User: The target is a putative gram-negative pili assembly chaperone from an unclassified Cyanobium, possibly just one domain of it.

Target sequence: MNAPLFSTSESLLGSLCHEAQALRGRGIQLAQALERCCDRSLRDRLGAESRQVLSRRRELLEVAKAWQRQGRGHSLALELLVELSSRPIPVA

Starting nanobody, numbered sequentially along the chain: EVKLVESGGGLVQPGGSLRLSCAASGSISKFLIIGWYRQTPGKQRDLVADIVLRENLNYGDSVKGRFTISRDNTKNTVYLQMNSLKPEDTAVYYCYGLLPGGLEYWGQGTQVTVSS

Folding the sequences together gives this model.
Amino acid sequence: MNAPLFSTSESLLGSLCHEAQALRGRGIQLAQALERCCDRSLRDRLGAESRQVLSRRRELLEVAKAWQRQGRGHSLALELLVELSSRPIPVA
Amino acid sequence: EVKLVESGGGLVQPGGSLRLSCAASGSISKFLIIGWYRQTPGKQRDLVADIVLRENLNYGDSVKGRFTISRDNTKNTVYLQMNSLKPEDTAVYYCYGLLPGGLEYWGQGTQVTVSS
């Protein structure tokens, strides 16, 4: 099949991949902090941020999957965005 | 159910300007993608411009510098300002939106014709 008639900007796709990587890293940090935390107030704040991280990761994944459905082919950057946004955050 | 309604299409001379509007029946801040595609007979729909994840503006190569996408969250409306129009911009312009859960919506389309 011919390549799609349109493409997402390389700079936008790269920016989203950077965000996805940062979100995964932050999610790991939050999981580790929650494991060690005794203080209820801090735990509530860390938990809220963890939920925000998960929510944003879902948004990135949905955008990436929509772009895949639109017939963009299998660009490496798009596949990376899907992987970074869907890879489970380890829980200890 | 979300509904997208386009308006503002018409006939314009080369070099002219036109502004399209897409009114949404719900909050546009919830869309993960909202924007504009266009289609000429016998071809696939092409990206014109969209707003991705509420803050990222994305333009097709052939319209960069000539078209501007914007929005008004209080009116739940997305706009496409089209300047320096060319005959190759002639197409049906569709409003498109993506909501969480993979829900995609298309408007009915508005015809833009650029001809002398």

Advisor: All structures and binding effects here are computed rather than measured, so they may be mistaken.

User: Is it true that changing the binder's leucine 32 to arginine and leucine 99 to tryptophan would leave binding unaffected?

Advisor: No, predicted binding drops sharply, so the starting design remains the current lead. In CDR1, Leu32 rests against the target's Glu59 and Glu62. Arginine might seem suited to those acids, but the binder adopts a different pose, with Arg32 against the target's Leu80. In CDR3, Leu99 grazes the target's Glu62, while Trp99 finds no lasting partner.

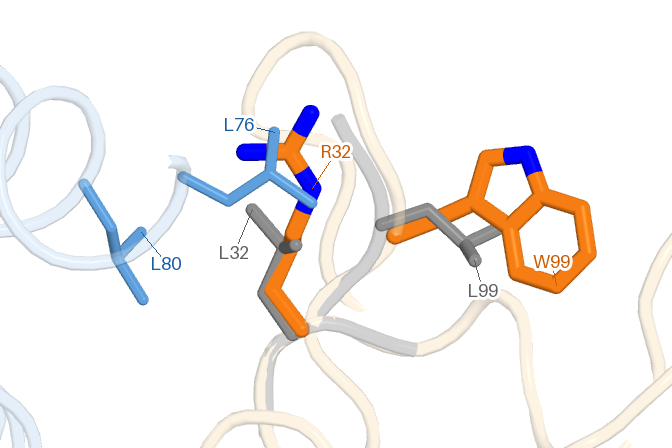
Leucine 32 to arginine and leucine 99 to tryptophan near target Leu76 and Leu80, with the old binder overlaid on the new pose (old side chains gray, new orange, target residues blue). Only one of the repeated predictions is pictured each time, with dashes for its possible hydrogen bonds; a bond that most other predictions lack is treated as absent in the text.

User: Would isoleucine 33 to tyrosine and leucine 98 to tryptophan strengthen the binder's grip?

Advisor: No, the predicted grip is far weaker, and both are dropped. Ile33 and Leu98 cover a hydrophobic helical patch, the target's Val63, Ala66 and Trp67. The variant cannot be placed reliably, perhaps because one or both rings are too bulky.

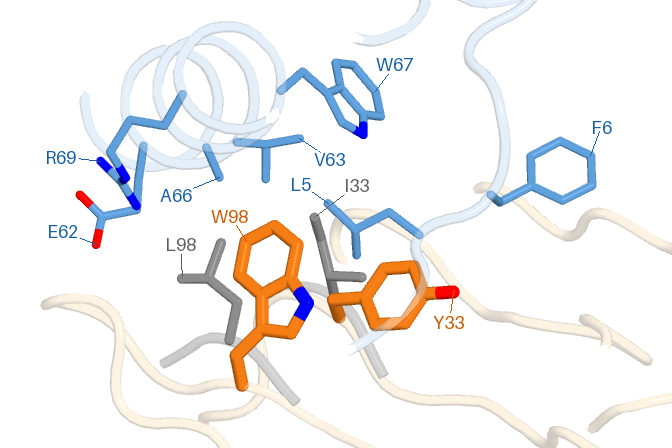
Isoleucine 33 to tyrosine and leucine 98 to tryptophan, with target Val63, Ala66 and Trp67.

User: Is asparagine 56 to tyrosine with glycine 102 to serine an improvement or a regression?

Advisor: A predicted improvement, making this the current lead. In CDR2, Asn56 touches only the target's Leu12, whereas Tyr56 lies along Leu12, Ser15 and Leu16 and hydrogen bonds to Glu19. A ring with a hydroxyl plausibly suits this greasy surface with a polar rim. Ser102 keeps the backbone hydrogen bond to the target's Glu62 and adds a bond to Arg69, so either substitution may contribute.

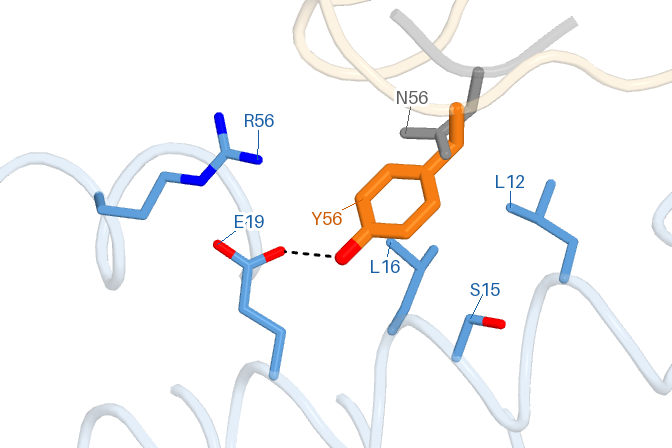
Asparagine 56 to tyrosine, with target Leu12, Ser15, Leu16 and Glu19.

User: Would binding be unaffected by proline 100 to serine, glycine 101 to serine and serine 102 to arginine?

Advisor: No, predicted binding rises, and all three are carried forward. Gly101 offers only a backbone hydrogen bond to the target's Glu62. Ser101 keeps it, adds a side-chain bond there and a backbone bond to Arg69, and nestles against Lys65 and Ala66. Arg102 gives up its predecessor's hydrogen bonds and leans on the target's Arg69, while position 100 stays peripheral. The gain may come from this CDR3 stretch sitting closer to the helix.

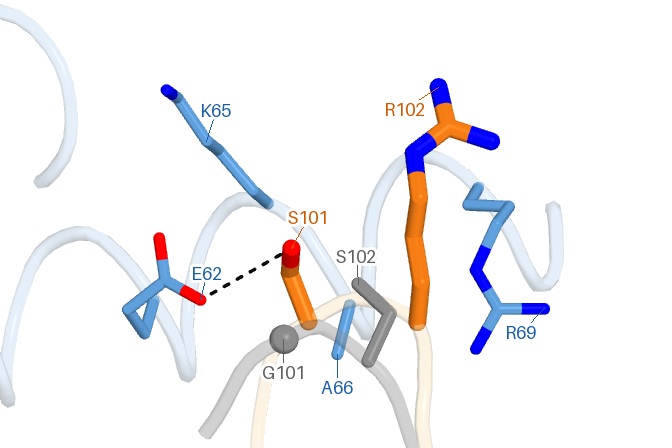
Glycine 101 to serine and serine 102 to arginine, with target Glu62, Lys65, Ala66 and Arg69 and the old binder overlaid on the new pose.

User: Would valine 52 to methionine and leucine 53 to histidine tighten the grip?

Advisor: No, it is predicted to weaken greatly, so the current lead stands. Val52 meets the target's Trp67, and Leu53 fits among Arg56, Glu59, Leu60 and Val63. No dependable complex emerges for the variant, suggesting that a longer chain or a polar ring disturbs this snug region.

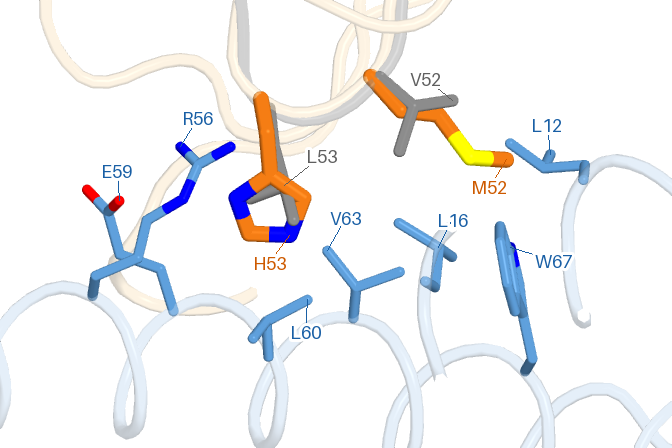
Valine 52 to methionine and leucine 53 to histidine, overlaid on the earlier pose with target Arg56, Glu59, Leu60, Val63 and Trp67.

User: Does serine 101 to alanine with arginine 102 to serine improve on the current lead or regress?

Advisor: Neither; it is predicted to perform on par and is not adopted. Ala101 loses the side-chain hydrogen bond to the target's Glu62 but keeps the backbone bonds to Glu62 and Arg69. Ser102 merely brushes that arginine. The loop's backbone seems to matter more than these side chains.

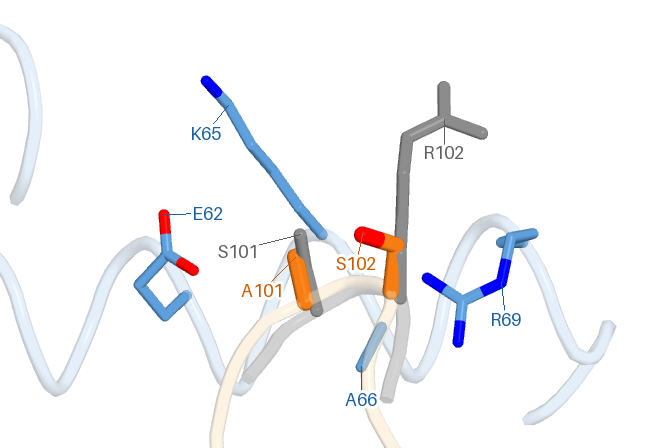
Serine 101 to alanine and arginine 102 to serine, with target Glu62, Lys65, Ala66 and Arg69.

User: Is binding indifferent to glutamate 55 to arginine and asparagine 58 to tyrosine?

Advisor: No, predicted binding rises, and this becomes the current lead. Glu55 pairs with the target's Arg56 but sits near the like-charged Glu19. Arg55 reverses that, bridging to Glu19 while lying near Arg56. Asn58 reaches only the target's Leu12, whereas Tyr58 also covers the loop residues Phe6, Ser7 and Thr8. The pose shifts, bringing the binder's Leu47 against the target's Arg72, which also forms a salt bridge with binder Asp50. With the charges trading partners, the broader packing looks the likelier cause.

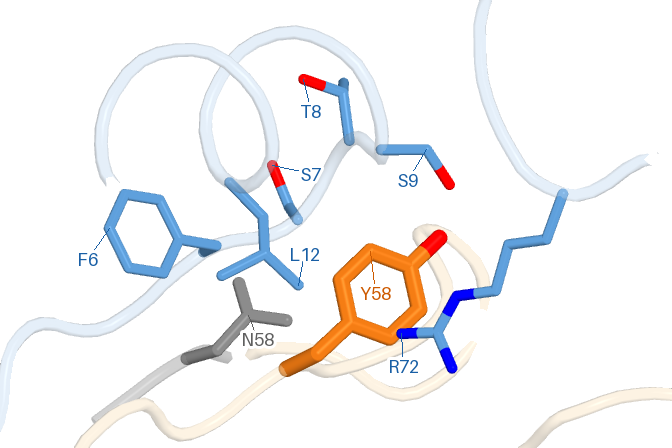
Asparagine 58 to tyrosine, with target Phe6, Ser7, Thr8, Leu12 and Arg72.

User: Would tyrosine 56 to glutamate and serine 100 to lysine strengthen binding?

Advisor: No, predicted binding weakens, and neither is kept. Tyr56 now spans the target's Pro4, Phe6, Leu12, Ser15 and Leu16. Glu56 touches Leu12 and hydrogen bonds to Ser15, but loses the other packing and the bond to Glu19. Lys100, like the serine, hardly reaches the target, so the missing ring is the probable cost.

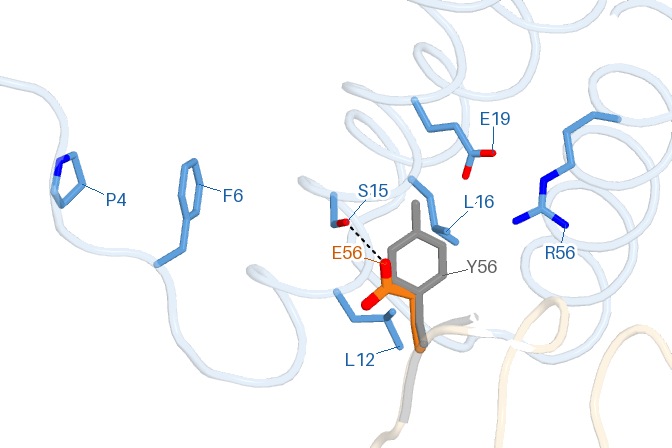
Tyrosine 56 to glutamate, with target Pro4, Phe6, Leu12, Ser15, Leu16 and Glu19.

User: Is valine 52 to tryptophan with serine 100 to phenylalanine a step forward or back?

Advisor: A large predicted step back, leaving the current lead in place. The model finds no convincing way to dock it. Ser100 only skims the target's Glu62, while Val52 sits against Trp67, so crowding at 52 is my guess. Both variants enlarging that valine fare badly, though neither changes it alone.

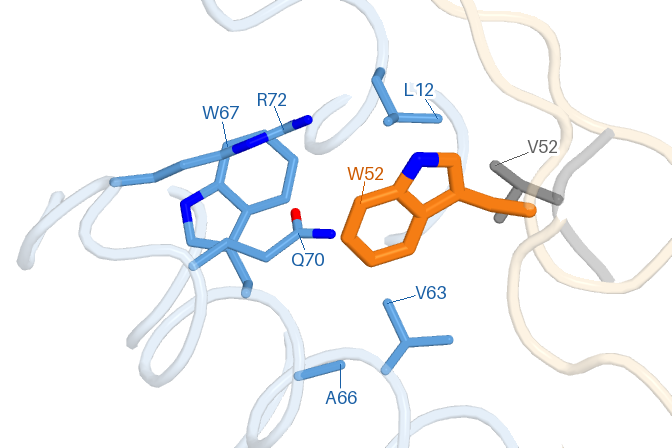
Valine 52 to tryptophan, with target Leu12, Val63 and Trp67.

User: Would tyrosine 58 to asparagine and arginine 102 to serine leave binding as it is?

Advisor: No, predicted binding drops, and both are discarded. Asn58 keeps the target's Leu12 but lets go of Phe6, Ser7 and Thr8, and the binder's Leu47 and Asp50 lose the target's Arg72. Ser102 again only brushes the target's Arg69. That substitution appears tolerated in the earlier round with Ala101, which points to Tyr58 as the important loss.

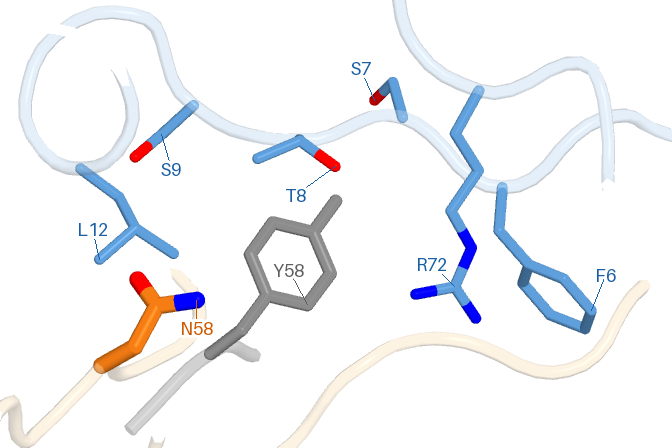
Tyrosine 58 to asparagine, with target Phe6, Ser7, Thr8, Leu12 and Arg72.

User: Would leucine 53 to valine and tyrosine 56 to aspartate give a firmer hold?

Advisor: No, the predicted hold is much weaker, so the current lead stays. Val53 keeps the backbone hydrogen bond to the target's Arg56 but no longer reaches Glu59 or Val63. Asp56 retains only the target's Phe6 and Leu12, and puts a charge on a largely hydrophobic surface. Both probably leave space unfilled.

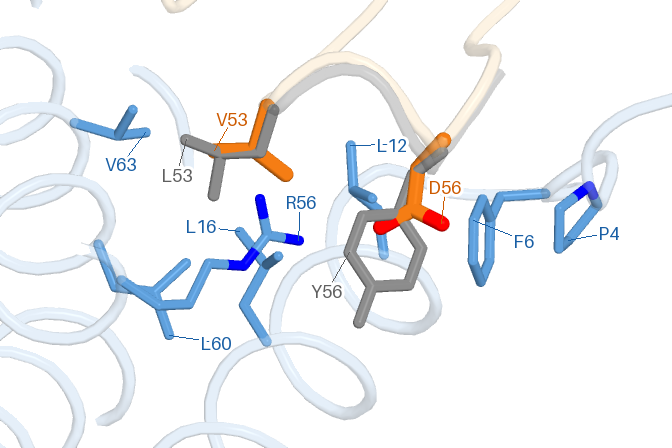
Leucine 53 to valine and tyrosine 56 to aspartate, with target Phe6, Leu12, Leu16, Arg56, Leu60 and Val63.

User: Is leucine 53 to tyrosine with tyrosine 58 to leucine an improvement or a regression?

Advisor: A large predicted regression, and it is set aside. Tyr53 reaches the target's Leu16 and Glu19 and hydrogen bonds to the Arg56 backbone, but loses leucine's packing against Arg56 and Val63. Leu58 holds the target's Thr8 and Leu12 without Phe6 or Ser7. New contacts apparently fail to make up for the lost fit.

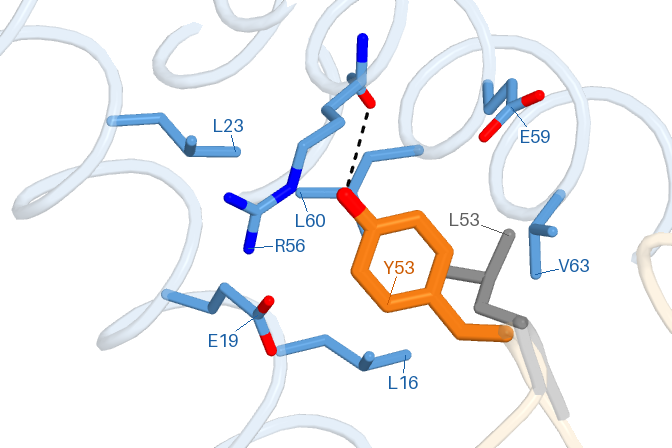
Leucine 53 to tyrosine, with target Leu16, Glu19, Arg56, Leu60 and Val63.

User: Is it true that leucine 57 to phenylalanine and tyrosine 59 to phenylalanine would leave binding unaffected?

Advisor: Yes, predicted binding is essentially unaffected, and the current lead is retained. Either residue at 57 touches the target's Ala3 and Leu5 and pairs backbone to backbone with Pro4 and Phe6. Position 59 likewise keeps its backbone bond to the target's Phe6. Such main-chain pairing can plausibly survive conservative swaps.

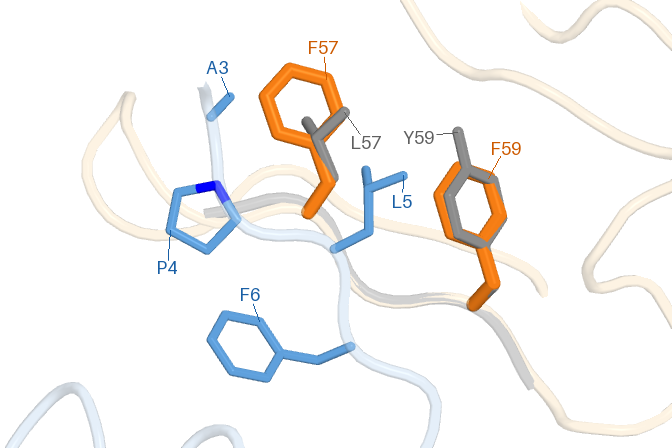
Leucine 57 to phenylalanine and tyrosine 59 to phenylalanine, with target Ala3, Pro4, Leu5 and Phe6.

User: Would aspartate 50 to leucine and tyrosine 59 to lysine strengthen the grip?

Advisor: No, the modelled grip weakens, so neither goes forward. Leu50 cannot make aspartate's salt bridge to the target's Arg72, and Lys59 loses the backbone bond to Phe6. Neither holds a consistent contact. Since phenylalanine preserves that bond, a ring at 59 may help position the backbone.

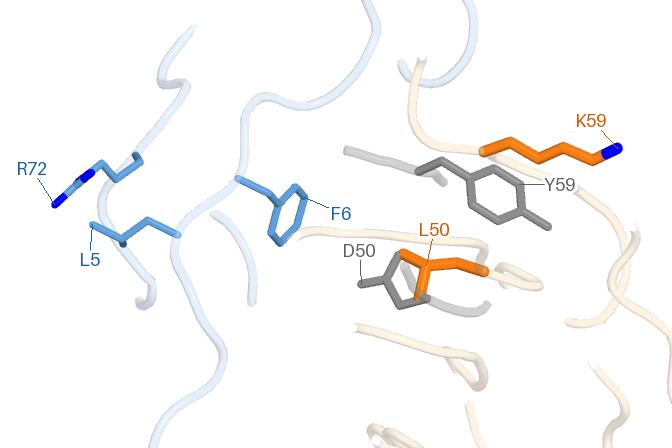
Aspartate 50 to leucine and tyrosine 59 to lysine, with target Leu5, Phe6 and Arg72.

User: How does leucine 32 to histidine, with tyrosine 56 to asparagine and leucine 98 to asparagine, compare with the current lead?

Advisor: It is a large predicted regression and is not kept. His32 stays beside the target's Glu59 and Glu62 but loses Val63. Asn56 touches only the target's Phe6 and Leu12, and Asn98 scarcely meets Ala66, where leucine rests. The binder's Ile33 and Val52 also leave the target's Trp67. Lost hydrophobic coverage is a likely cause, though the blame cannot be divided.

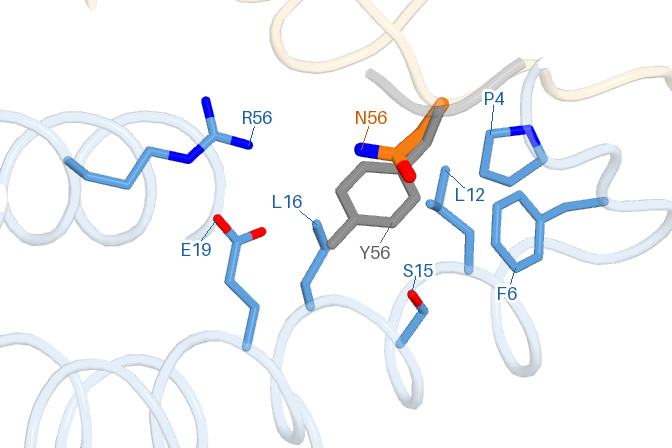
Tyrosine 56 to asparagine, with target Pro4, Phe6, Leu12, Ser15, Leu16 and Glu19.

User: Would binding stay the same with leucine 32 to lysine, tyrosine 58 to histidine and serine 101 to histidine?

Advisor: No, predicted binding drops, and the current lead holds. Lys32 loses the target's Glu62 and forms no salt bridge, while His58 keeps only Leu12. The pose shifts, breaking binder Asp50's bridge to the target's Arg72. His101 preserves serine's hydrogen bonds, so the other substitutions seem likelier culprits.

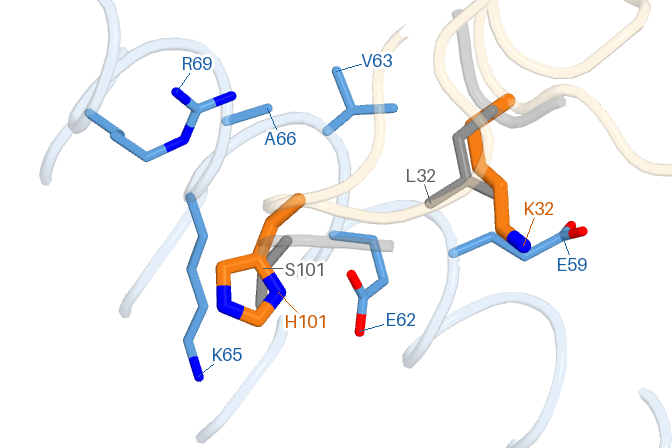
Leucine 32 to lysine and serine 101 to histidine, with target Glu59, Glu62, Val63, Lys65 and Arg69.

User: Would leucine 98 to proline and serine 101 to alanine strengthen binding?

Advisor: No, predicted binding falls steeply, and both are dropped. Pro98 leaves the target's Ala66 and just grazes Gln70. Ala101 touches the target's Arg69 but loses the hydrogen bonds to it and Glu62. Alanine keeps the backbone bonds in the earlier round with Leu98 present, so proline probably distorts CDR3.

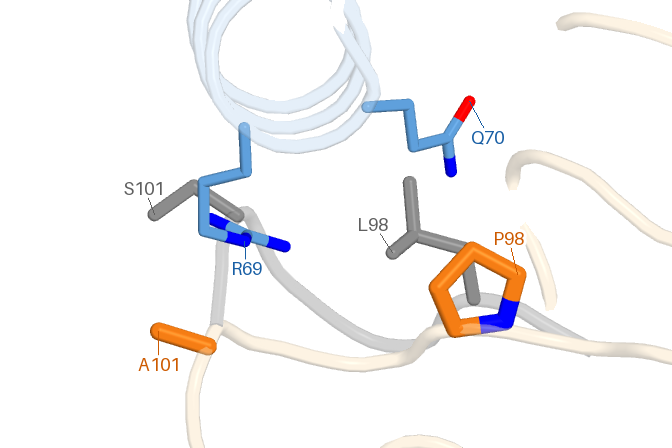
Leucine 98 to proline and serine 101 to alanine, with target Arg69 and Gln70 and the old binder overlaid on the new pose.

User: Which design is best overall?

Advisor: The one from round seven, predicted to bind far better than the start. It carries Arg55, Tyr56, Tyr58, Ser100, Ser101 and Arg102.

Final sequence: EVKLVESGGGLVQPGGSLRLSCAASGSISKFLIIGWYRQTPGKQRDLVADIVLRRYLYYGDSVKGRFTISRDNTKNTVYLQMNSLKPEDTAVYYCYGLLSSRLEYWGQGTQVTVSS

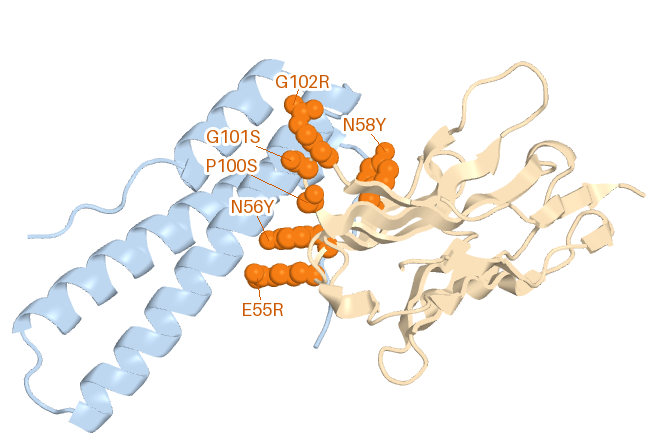
The final complex, with the target pale blue, the binder pale orange and side chains that differ from the start as orange spheres.

User: What does this target want from a binder?

Advisor: The predictions favor tyrosines at binder positions 56 and 58, covering the target's N-terminal loop and the helix around Leu12. They also favor compact hydrophobic residues, Leu32, Ile33, Val52, Leu53 and Leu98, over the target's helical face around Val63, Ala66 and Trp67. Binder Asp50 and Arg55 supply charge partners for the target's Arg72 and Glu19.

Backbone hydrogen bonds from binder positions 57, 59 and 101 appear worth preserving, with a hydrophobic residue at 57, an aromatic at 59 and serine or alanine at 101. Positions 100 and 102 look more forgiving.

The predictions argue against bulky rings in the hydrophobic patch, polar replacements for its leucines, proline at 98 and smaller residues at 56 or 58. Because every round combines substitutions, each of these preferences is an inference.